Mutating an antibody Fv against the co-chaperone HscB

The target is the Fe-S protein assembly co-chaperone HscB from Candidatus Neoehrlichia lotoris.

Target sequence: MSENYFSLLQLNICFSIDLKLLEQNYITIQRAYHPDCFSSQSDKKLALEYISKINKAYQVLKSPLSRAEYILQLKNIKLSSYDDQCIIKEVFQVQESSTNLHNEILACIQNIENFFSKNDLYEAAKQTNKLKYLSKGKTYAAH

Starting heavy chain (HC) and light chain (LC), each numbered sequentially: VH: EVQLVESGGGLVKPGGSLKLSCAASGFTFSEYSMSWVRQTPEKRLEWVAMILPSGNKGYYPDSVKGRFTISRDNAKNTLYLQMSSLRSEDTAMYYCARKSDDDAFDYWGQGTLVTVSS VL: DIQMTQSPASQSASLGESVTITCLASQTIDDALAWYQQKPGKSPQLLIYAASNLADGVPSRFSGSGSGTKFSFKISSLQAEDFVSYYCQQSESSPVTFGGGTKLEIK

Structure prediction before any mutation:
Amino acid sequence: MSENYFSLLQLNICFSIDLKLLEQNYITIQRAYHPDCFSSQSDKKLALEYISKINKAYQVLKSPLSRAEYILQLKNIKLSSYDDQCIIKEVFQVQESSTNLHNEILACIQNIENFFSKNDLYEAAKQTNKLKYLSKGKTYAAH
Amino acid sequence: EVQLVESGGGLVKPGGSLKLSCAASGFTFSEYSMSWVRQTPEKRLEWVAMILPSGNKGYYPDSVKGRFTISRDNAKNTLYLQMSSLRSEDTAMYYCARKSDDDAFDYWGQGTLVTVSS
Amino acid sequence: DIQMTQSPASQSASLGESVTITCLASQTIDDALAWYQQKPGKSPQLLIYAASNLADGVPSRFSGSGSGTKFSFKISSLQAEDFVSYYCQQSESSPVTFGGGTKLEIK
Repeated sequence: MSENYFSLLQLNICFSIDLKLLEQNYITIQRAYHPDCFSSQSDKKLALEYISKINKAYQVLKSPLSRAEYILQLKNIKLSSYDDQCIIKEVFQVQESSTNLHNEILACIQNIENFFSKNDLYEAAKQTNKLKYLSKGKTYAAH
Repeated sequence: EVQLVESGGGLVKPGGSLKLSCAASGFTFSEYSMSWVRQTPEKRLEWVAMILPSGNKGYYPDSVKGRFTISRDNAKNTLYLQMSSLRSEDTAMYYCARKSDDDAFDYWGQGTLVTVSS
Repeated sequence: DIQMTQSPASQSASLGESVTITCLASQTIDDALAWYQQKPGKSPQLLIYAASNLADGVPSRFSGSGSGTKFSFKISSLQAEDFVSYYCQQSESSPVTFGGGTKLEIK
């Protein structure tokens, strides 16, 4: 029985998740484990510890970038240094030639979803790193 | 008036599994944290699991984490301990215990014996 | 983990005497300490919670004291039924831990 951020929030490991269900499960757990629900000091400490894990899980799963990074971490997928450098160069070119970075980010998220749905984890990892670098803005253009 | 009755103990081989139950009566079960505490043949008392009143999150020491699962059914007033990958050092009398607001175990069952032996 | 060092492991005494049992915690547990009595063949029974408070129905000859790291449990005017085993337990920090126990024997 393996605990991870998805199981903590009663979800299956998947990039495409029901965000309404994520929010609903988060709120339900927050209400059930609020420290004011318990009278003993040790119970309050245990509840706070669990809430802290739930908060971290929620923050990671709420965002497409951190959700994708987490799935790849669970699956032990890492890009080679060469491929990561290729992604950085690609992002630099996109930032110089594109007039709408927001659309490039949305397209990248869609590519991540598509590659996870096909179980193409290495290509999902390339797109995830692309999203990471696109999200940092134009600092890559300097080098 | 408060009663805790354990069951499900027995003889099991190493690597085996066993599920313990504790039937509770005489109090509002859903309002109390519940625990499993074991006593070894050397008479040492060891806490093995705890579960909060309204949740499904179990808490465990490192010695049993990943092998034991505590659960409760508040509708049936029943506490459970699912044990797996059992080892000879898990041989003990297993007690169901209620935790008080002062973080003491104020009521204990009679215990159920678990023997892990080849 | 908080280690509870209970002493002595065994103690002989006569009816009517007083005895004191000690538990040392490896770090502060404030007053989050309980004392249990266990008769042969029976489950433990709570005697004292929060270091010094008697549980309901416990005779006043039992008392507890201490805070921080050193705790004492005293039985005054020993009666025949008191010659059994005693355990301390801390609840300040998970995992909950017990002392090694003290067996009280009649001289």

Every structure and binding effect described here is a computer prediction, not a measurement.

1. HC S54N replaces a CDR-H2 serine that hydrogen-bonds to the backbone of target Ala32. The mutation is predicted to be neutral, so the starting design remains the baseline. Asn54 only grazes target Ala32 and Tyr33, which suggests that the serine's bond contributes little.

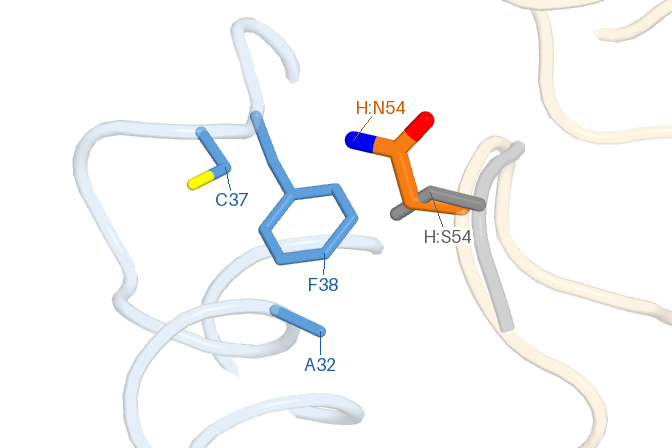
HC S54N, with the old side chain in gray, the new one in orange, and target Ala32, Cys37 and Phe38 in blue. Dashes in these pictures mark polar contacts in a single prediction; the text follows the consensus of the predictions, so the two can differ.

2. HC Y59V shrinks a CDR-H2 tyrosine that rests against target Leu46 and hydrogen-bonds to its backbone. The modelled interaction gets weaker. Valine still touches Leu46 but cannot make the bond, and the links from HC Ser54 to target Ala32 and from LC Glu92 to target Lys45 also disappear. The ring may help seat neighbouring loops.

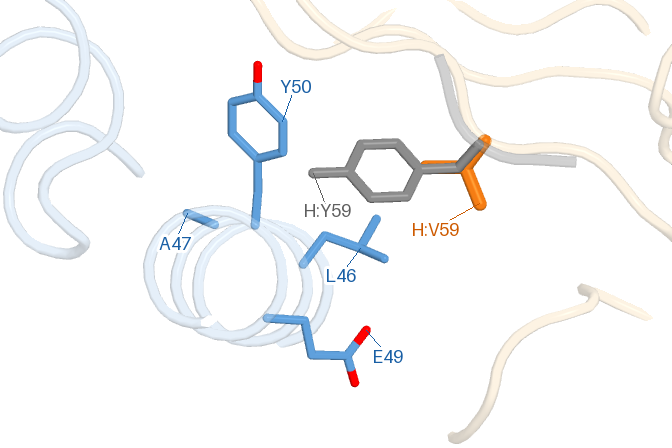
HC Y59V beside target Leu46, Ala47, Glu49 and Tyr50.

3. HC L52R + K99H changes a CDR-H2 leucine nestled among target Tyr33, Phe38, Asp43 and Ala47, and a CDR-H3 lysine that hydrogen-bonds to target Ser42 and forms a salt bridge with Asp43. This variant is far inferior by the score and cannot be placed reliably on the target. Burying arginine in a largely nonpolar patch and giving up the salt bridge are both plausible causes.

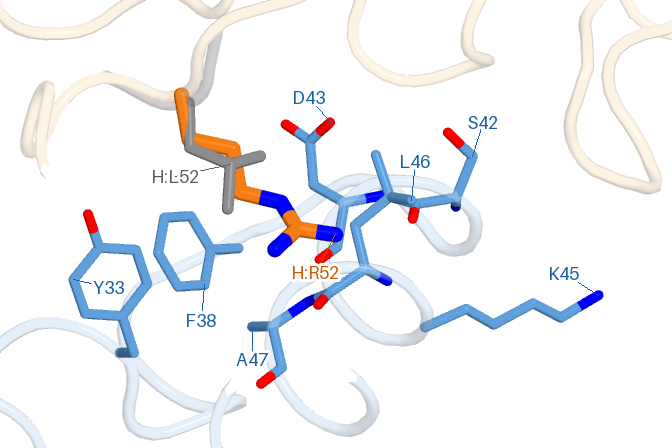
HC L52R, overlaid on the baseline's pose, among target Tyr33, Phe38, Asp43 and Ala47.

4. HC K57F + S100Y alters CDR-H2 and CDR-H3. HC Lys57 pairs with target Glu3, lies against Tyr33 and Tyr50, bonds to Tyr33 through its own backbone, and sits near the like charge of target Lys53; HC Ser100 just brushes target Ser40. The variant is predicted to bind more weakly. Phe57 meets target Leu8, Tyr50 and Lys53 but leaves Glu3 and Tyr33, while Tyr100 finds no lasting partner. HC Asp102 gains contacts with target Ser40 and Gln41, but HC Asp101 and Asp103 lose their bonds to target Ser39, Ser40 and Ser42. Either loop could be responsible.

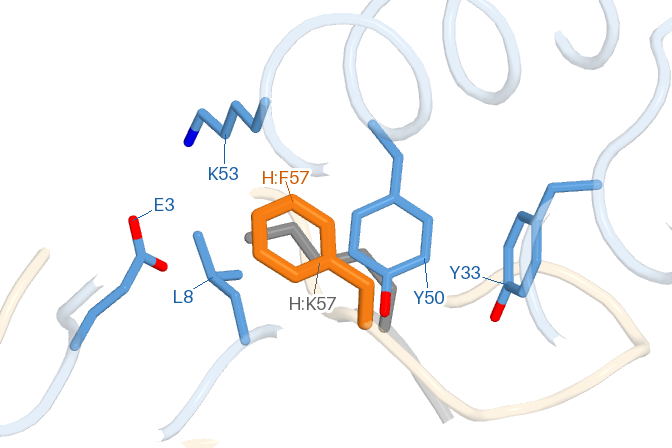
HC K57F with target Glu3, Leu8, Tyr33, Tyr50 and Lys53.

5. HC D101Y + D103L replaces CDR-H3 aspartates: Asp101 hydrogen-bonds to target Ser39, and Asp103 to target Ser40 and the Ser42 backbone, close to the like-charged Asp43. The pair is predicted to be strongly deleterious. No trustworthy binding arrangement emerges, perhaps because large, mostly nonpolar side chains cannot satisfy this serine-rich stretch as carboxylates do.

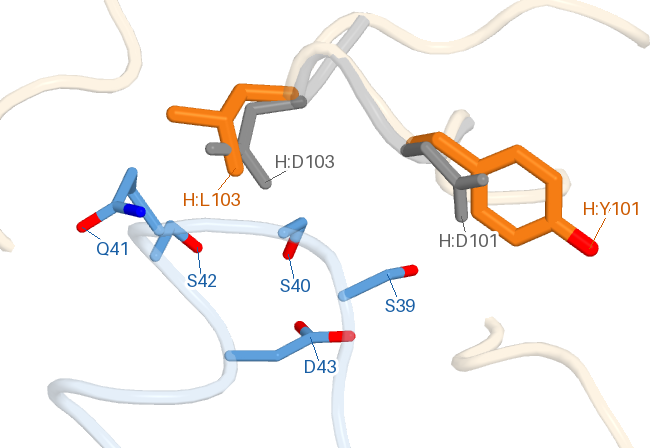
HC D101Y + D103L, overlaid on the baseline's pose, along target Ser39 to Asp43.

6. HC K57H exchanges the lysine that reaches target Glu3, Tyr33 and Tyr50 and lies near target Lys53. This variant is predicted to bind more tightly and becomes the baseline. His57 keeps the backbone bond to Tyr33 and contact with both tyrosines, while the salt bridge and the like-charge pairing go. A mostly uncharged ring probably relieves repulsion. Phenylalanine also removes the charge in variant 4, but there Tyr33 is lost and another mutation is present.

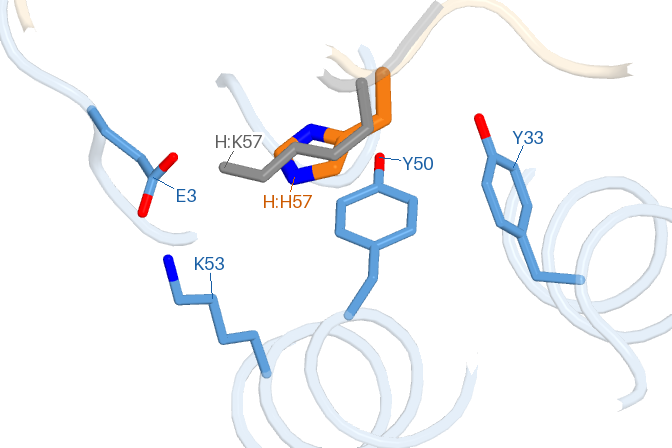
HC K57H with target Glu3, Tyr33, Tyr50 and Lys53.

7. LC S93D puts an acid in place of a CDR-L3 serine that has no consistent contact with the target. Predicted binding is about the same, and the mutation is not kept. Asp93 forms a salt bridge with target Lys45, but the cost of stripping water from the charges may cancel the gain.

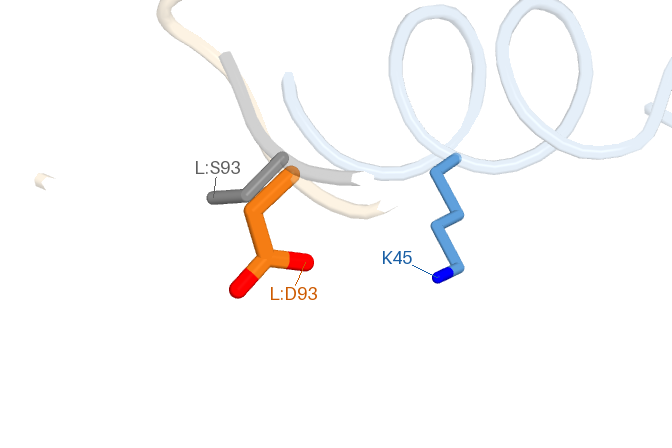
LC S93D with target Lys45.

8. HC D101L + D103T swaps the aspartates bonded to target Ser39, Ser40 and Ser42. The variant is expected to be a weaker binder. Leu101 leans on Ser40, Thr103 hardly reaches Ser42, and LC Glu92 loses its salt bridge to target Lys45. Simple contact seems a poor substitute for the hydrogen bonds.

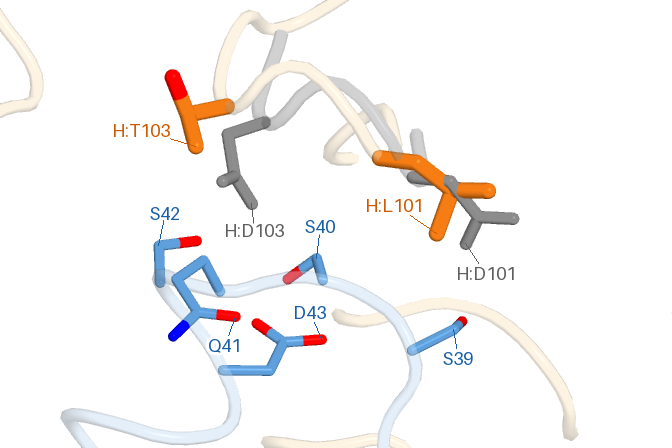
HC D101L + D103T along target Ser39 to Asp43.

9. HC S54N, now in the presence of HC His57, replaces the serine bonded to the backbone of target Ala32. The modelled interaction is essentially unchanged, and the baseline stands. Here Asn54 keeps that bond and adds contact with target Phe38, apparently too little to matter.

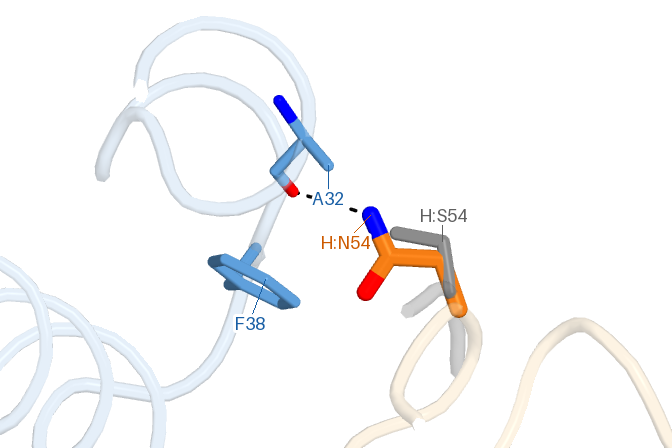
HC S54N with target Ala32 and Phe38.

10. HC G55A + LC S94Y enlarges a CDR-H2 glycine and a CDR-L3 serine that only skim target Tyr33 and Leu46, respectively. The variant is inferior by the score. Yet Ala55 settles against Tyr33, Tyr94 covers Leu46 and bonds to target Ser42, and HC Met50, Asn56 and Lys99 gain contacts. These gains do not explain the result; the loop may need a backbone shape that glycine adopts most easily.

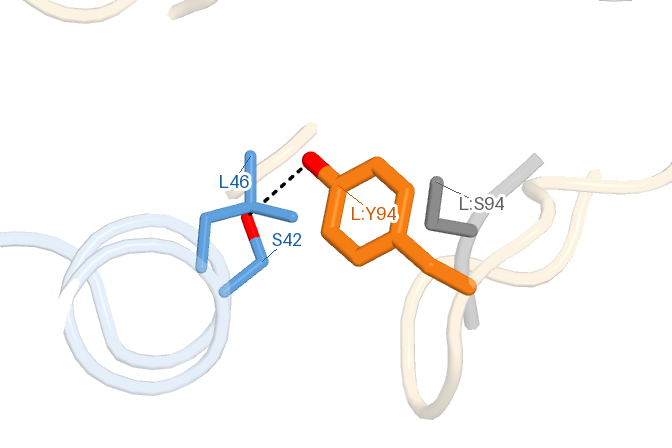
LC S94Y with target Ser42 and Leu46.

11. HC G55Y + D103E changes the glycine beside target Tyr33 and lengthens the acid bonded to target Ser40 and Ser42. The combination is predicted to be deleterious. Tyr55 bonds to target Gln10 and Tyr33 and touches Ile29, while Glu103 bonds to target Ser40, Gln41 and Ser42. However, HC Asn56 loses its backbone bond to Tyr33. Replacing glycine may distort CDR-H2, though neither mutation is tested alone.

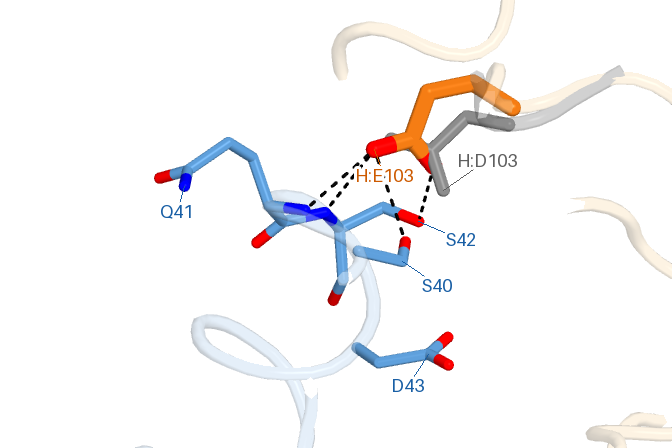
HC D103E with target Ser40, Gln41, Ser42 and Asp43.

12. HC L52F + LC S91P alters the leucine surrounded by target Tyr33, Phe38, Asp43, Leu46 and Ala47, and a CDR-L3 serine in marginal contact with target Ser42. The modelled interaction gets much weaker. Both new residues keep the same neighbours, but LC Glu92 loses its backbone bond and salt bridge to target Lys45, despite HC gains at target Tyr33 and Ser42. Proline may reshape CDR-L3, or phenylalanine may crowd its site.

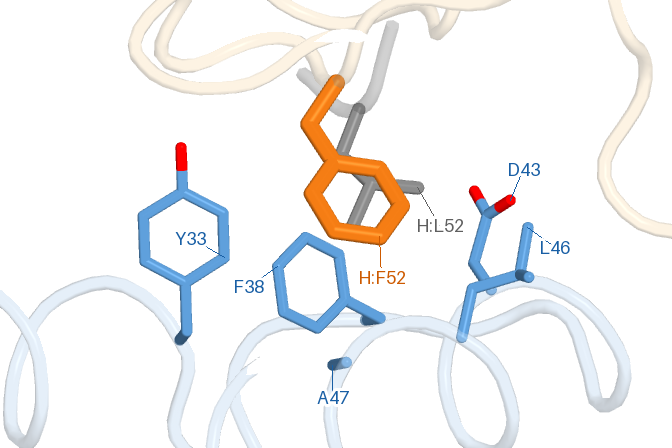
HC L52F among target Tyr33, Phe38, Asp43, Leu46 and Ala47.

13. HC D103Y removes the carboxylate that bonds to target Ser40 and Ser42 near Asp43. The variant is predicted to bind more weakly. Tyr103 merely rests on Ser42, HC Asp101 loses its bond to target Ser39, and HC Lys65 comes near the like-charged target Lys53. The aspartate's hydrogen bonds appear to outweigh any repulsion from Asp43.

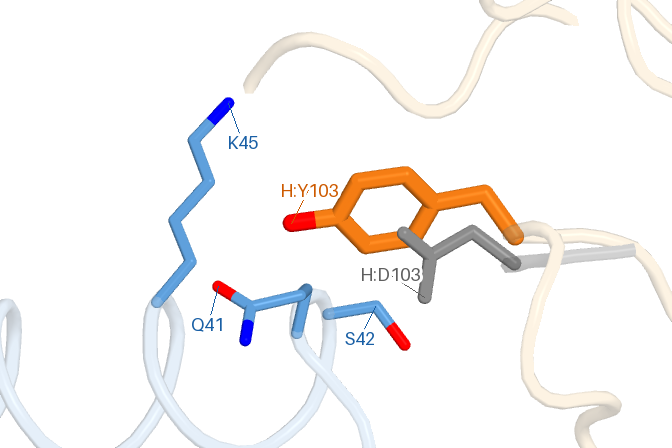
HC D103Y, with the baseline overlaid on the variant's pose, beside target Gln41, Ser42 and Lys45.

14. HC Y59F + LC S94F takes the hydroxyl from the tyrosine bonded to the backbone of target Leu46 and enlarges the serine at that leucine's edge. The pair is predicted to be neutral and is not carried forward. Phe59 loses the bond but contacts target Leu46 and Tyr50, Phe94 contacts target Ser42 and Leu46, and HC Lys99 and Asp103 gain hydrogen bonds. The ring at HC 59 may matter more than its hydroxyl, although the gains could mask a loss.

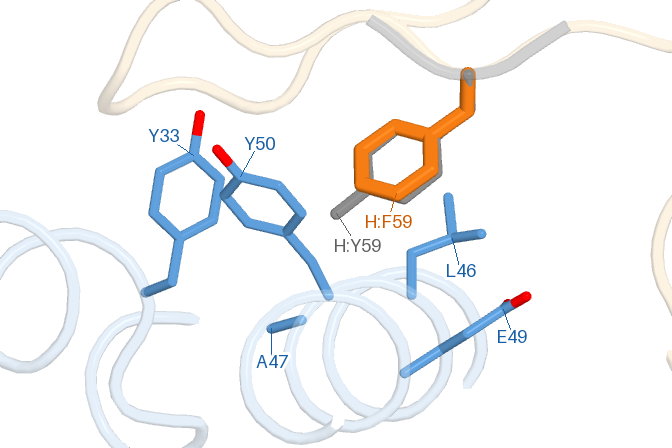
HC Y59F with target Tyr33, Leu46, Ala47, Glu49 and Tyr50.

15. HC P53K + S54N changes a CDR-H2 proline lying against target Phe38 and the serine bonded to target Ala32. The variant is expected to be a stronger binder, and both mutations join the baseline. HC Lys53 keeps the Phe38 contact and adds a hydrogen bond to the backbone of target Cys37. Asn54 retains the Ala32 bond and fits against Ala32 and Phe38. Since S54N alone is neutral in variant 9, the gain probably comes from the lysine, by itself or together with the asparagine.

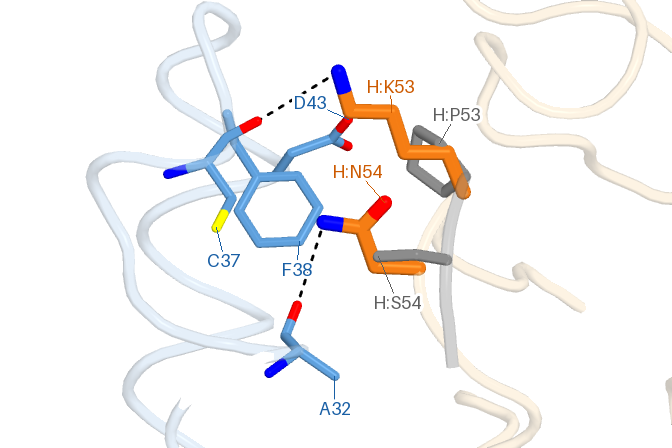
HC P53K + S54N with target Ala32, Cys37, Phe38 and Asp43.

16. HC Y59A cuts back the tyrosine that contacts and hydrogen-bonds to target Leu46. The variant is inferior by the score, so the baseline stays. Ala59 still touches Leu46 without bonding to it. HC His57 lets go of target Tyr33 as HC Asn54 and Asn56 gain contact there, and LC Glu92 loses its salt bridge. As with valine, removing the ring seems to unsettle the wider interface.

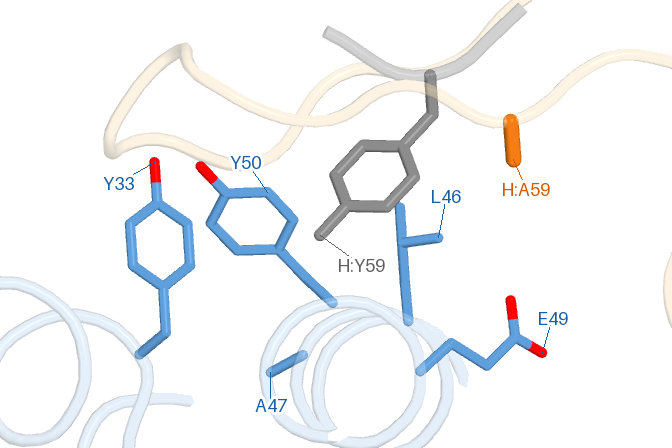
HC Y59A with target Tyr33, Leu46, Ala47, Glu49 and Tyr50.

The best design overall is variant 15, carrying HC P53K + S54N + K57H. It is far superior to the start by the score, and its interface is predicted with moderate confidence.

Final sequences: VH: EVQLVESGGGLVKPGGSLKLSCAASGFTFSEYSMSWVRQTPEKRLEWVAMILKNGNHGYYPDSVKGRFTISRDNAKNTLYLQMSSLRSEDTAMYYCARKSDDDAFDYWGQGTLVTVSS VL: DIQMTQSPASQSASLGESVTITCLASQTIDDALAWYQQKPGKSPQLLIYAASNLADGVPSRFSGSGSGTKFSFKISSLQAEDFVSYYCQQSESSPVTFGGGTKLEIK

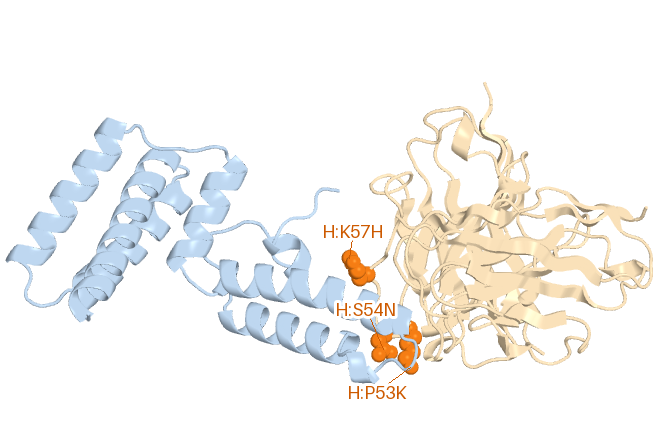
The final complex, with the target in pale blue, the binder in pale orange, and the HC P53K + S54N + K57H side chains as orange spheres.

The predictions favor a binder whose CDR-H2 covers the target's nonpolar Tyr33, Phe38, Leu46 and Tyr50 while hydrogen-bonding to nearby backbone. That means leucine at HC 52, lysine and asparagine together at HC 53 and 54, probably glycine at HC 55, histidine at HC 57 and an aromatic ring at HC 59. The target's polar stretch from Ser39 to Lys45 is predicted to prefer polar partners: HC Asp101 and Asp103 for its serines, HC Ser33 and Lys99 for Asp43, and LC Glu92 for Lys45.

The predictions disfavor small side chains at HC 59 and trading the CDR-H3 aspartates at HC 101 and 103 for hydrophobic bulk. Larger residues at HC 52 or 55, histidine at HC 99 and proline at LC 91 also call for caution, though each appears only alongside another mutation. Extra contacts alone do not reliably strengthen predicted binding to this target.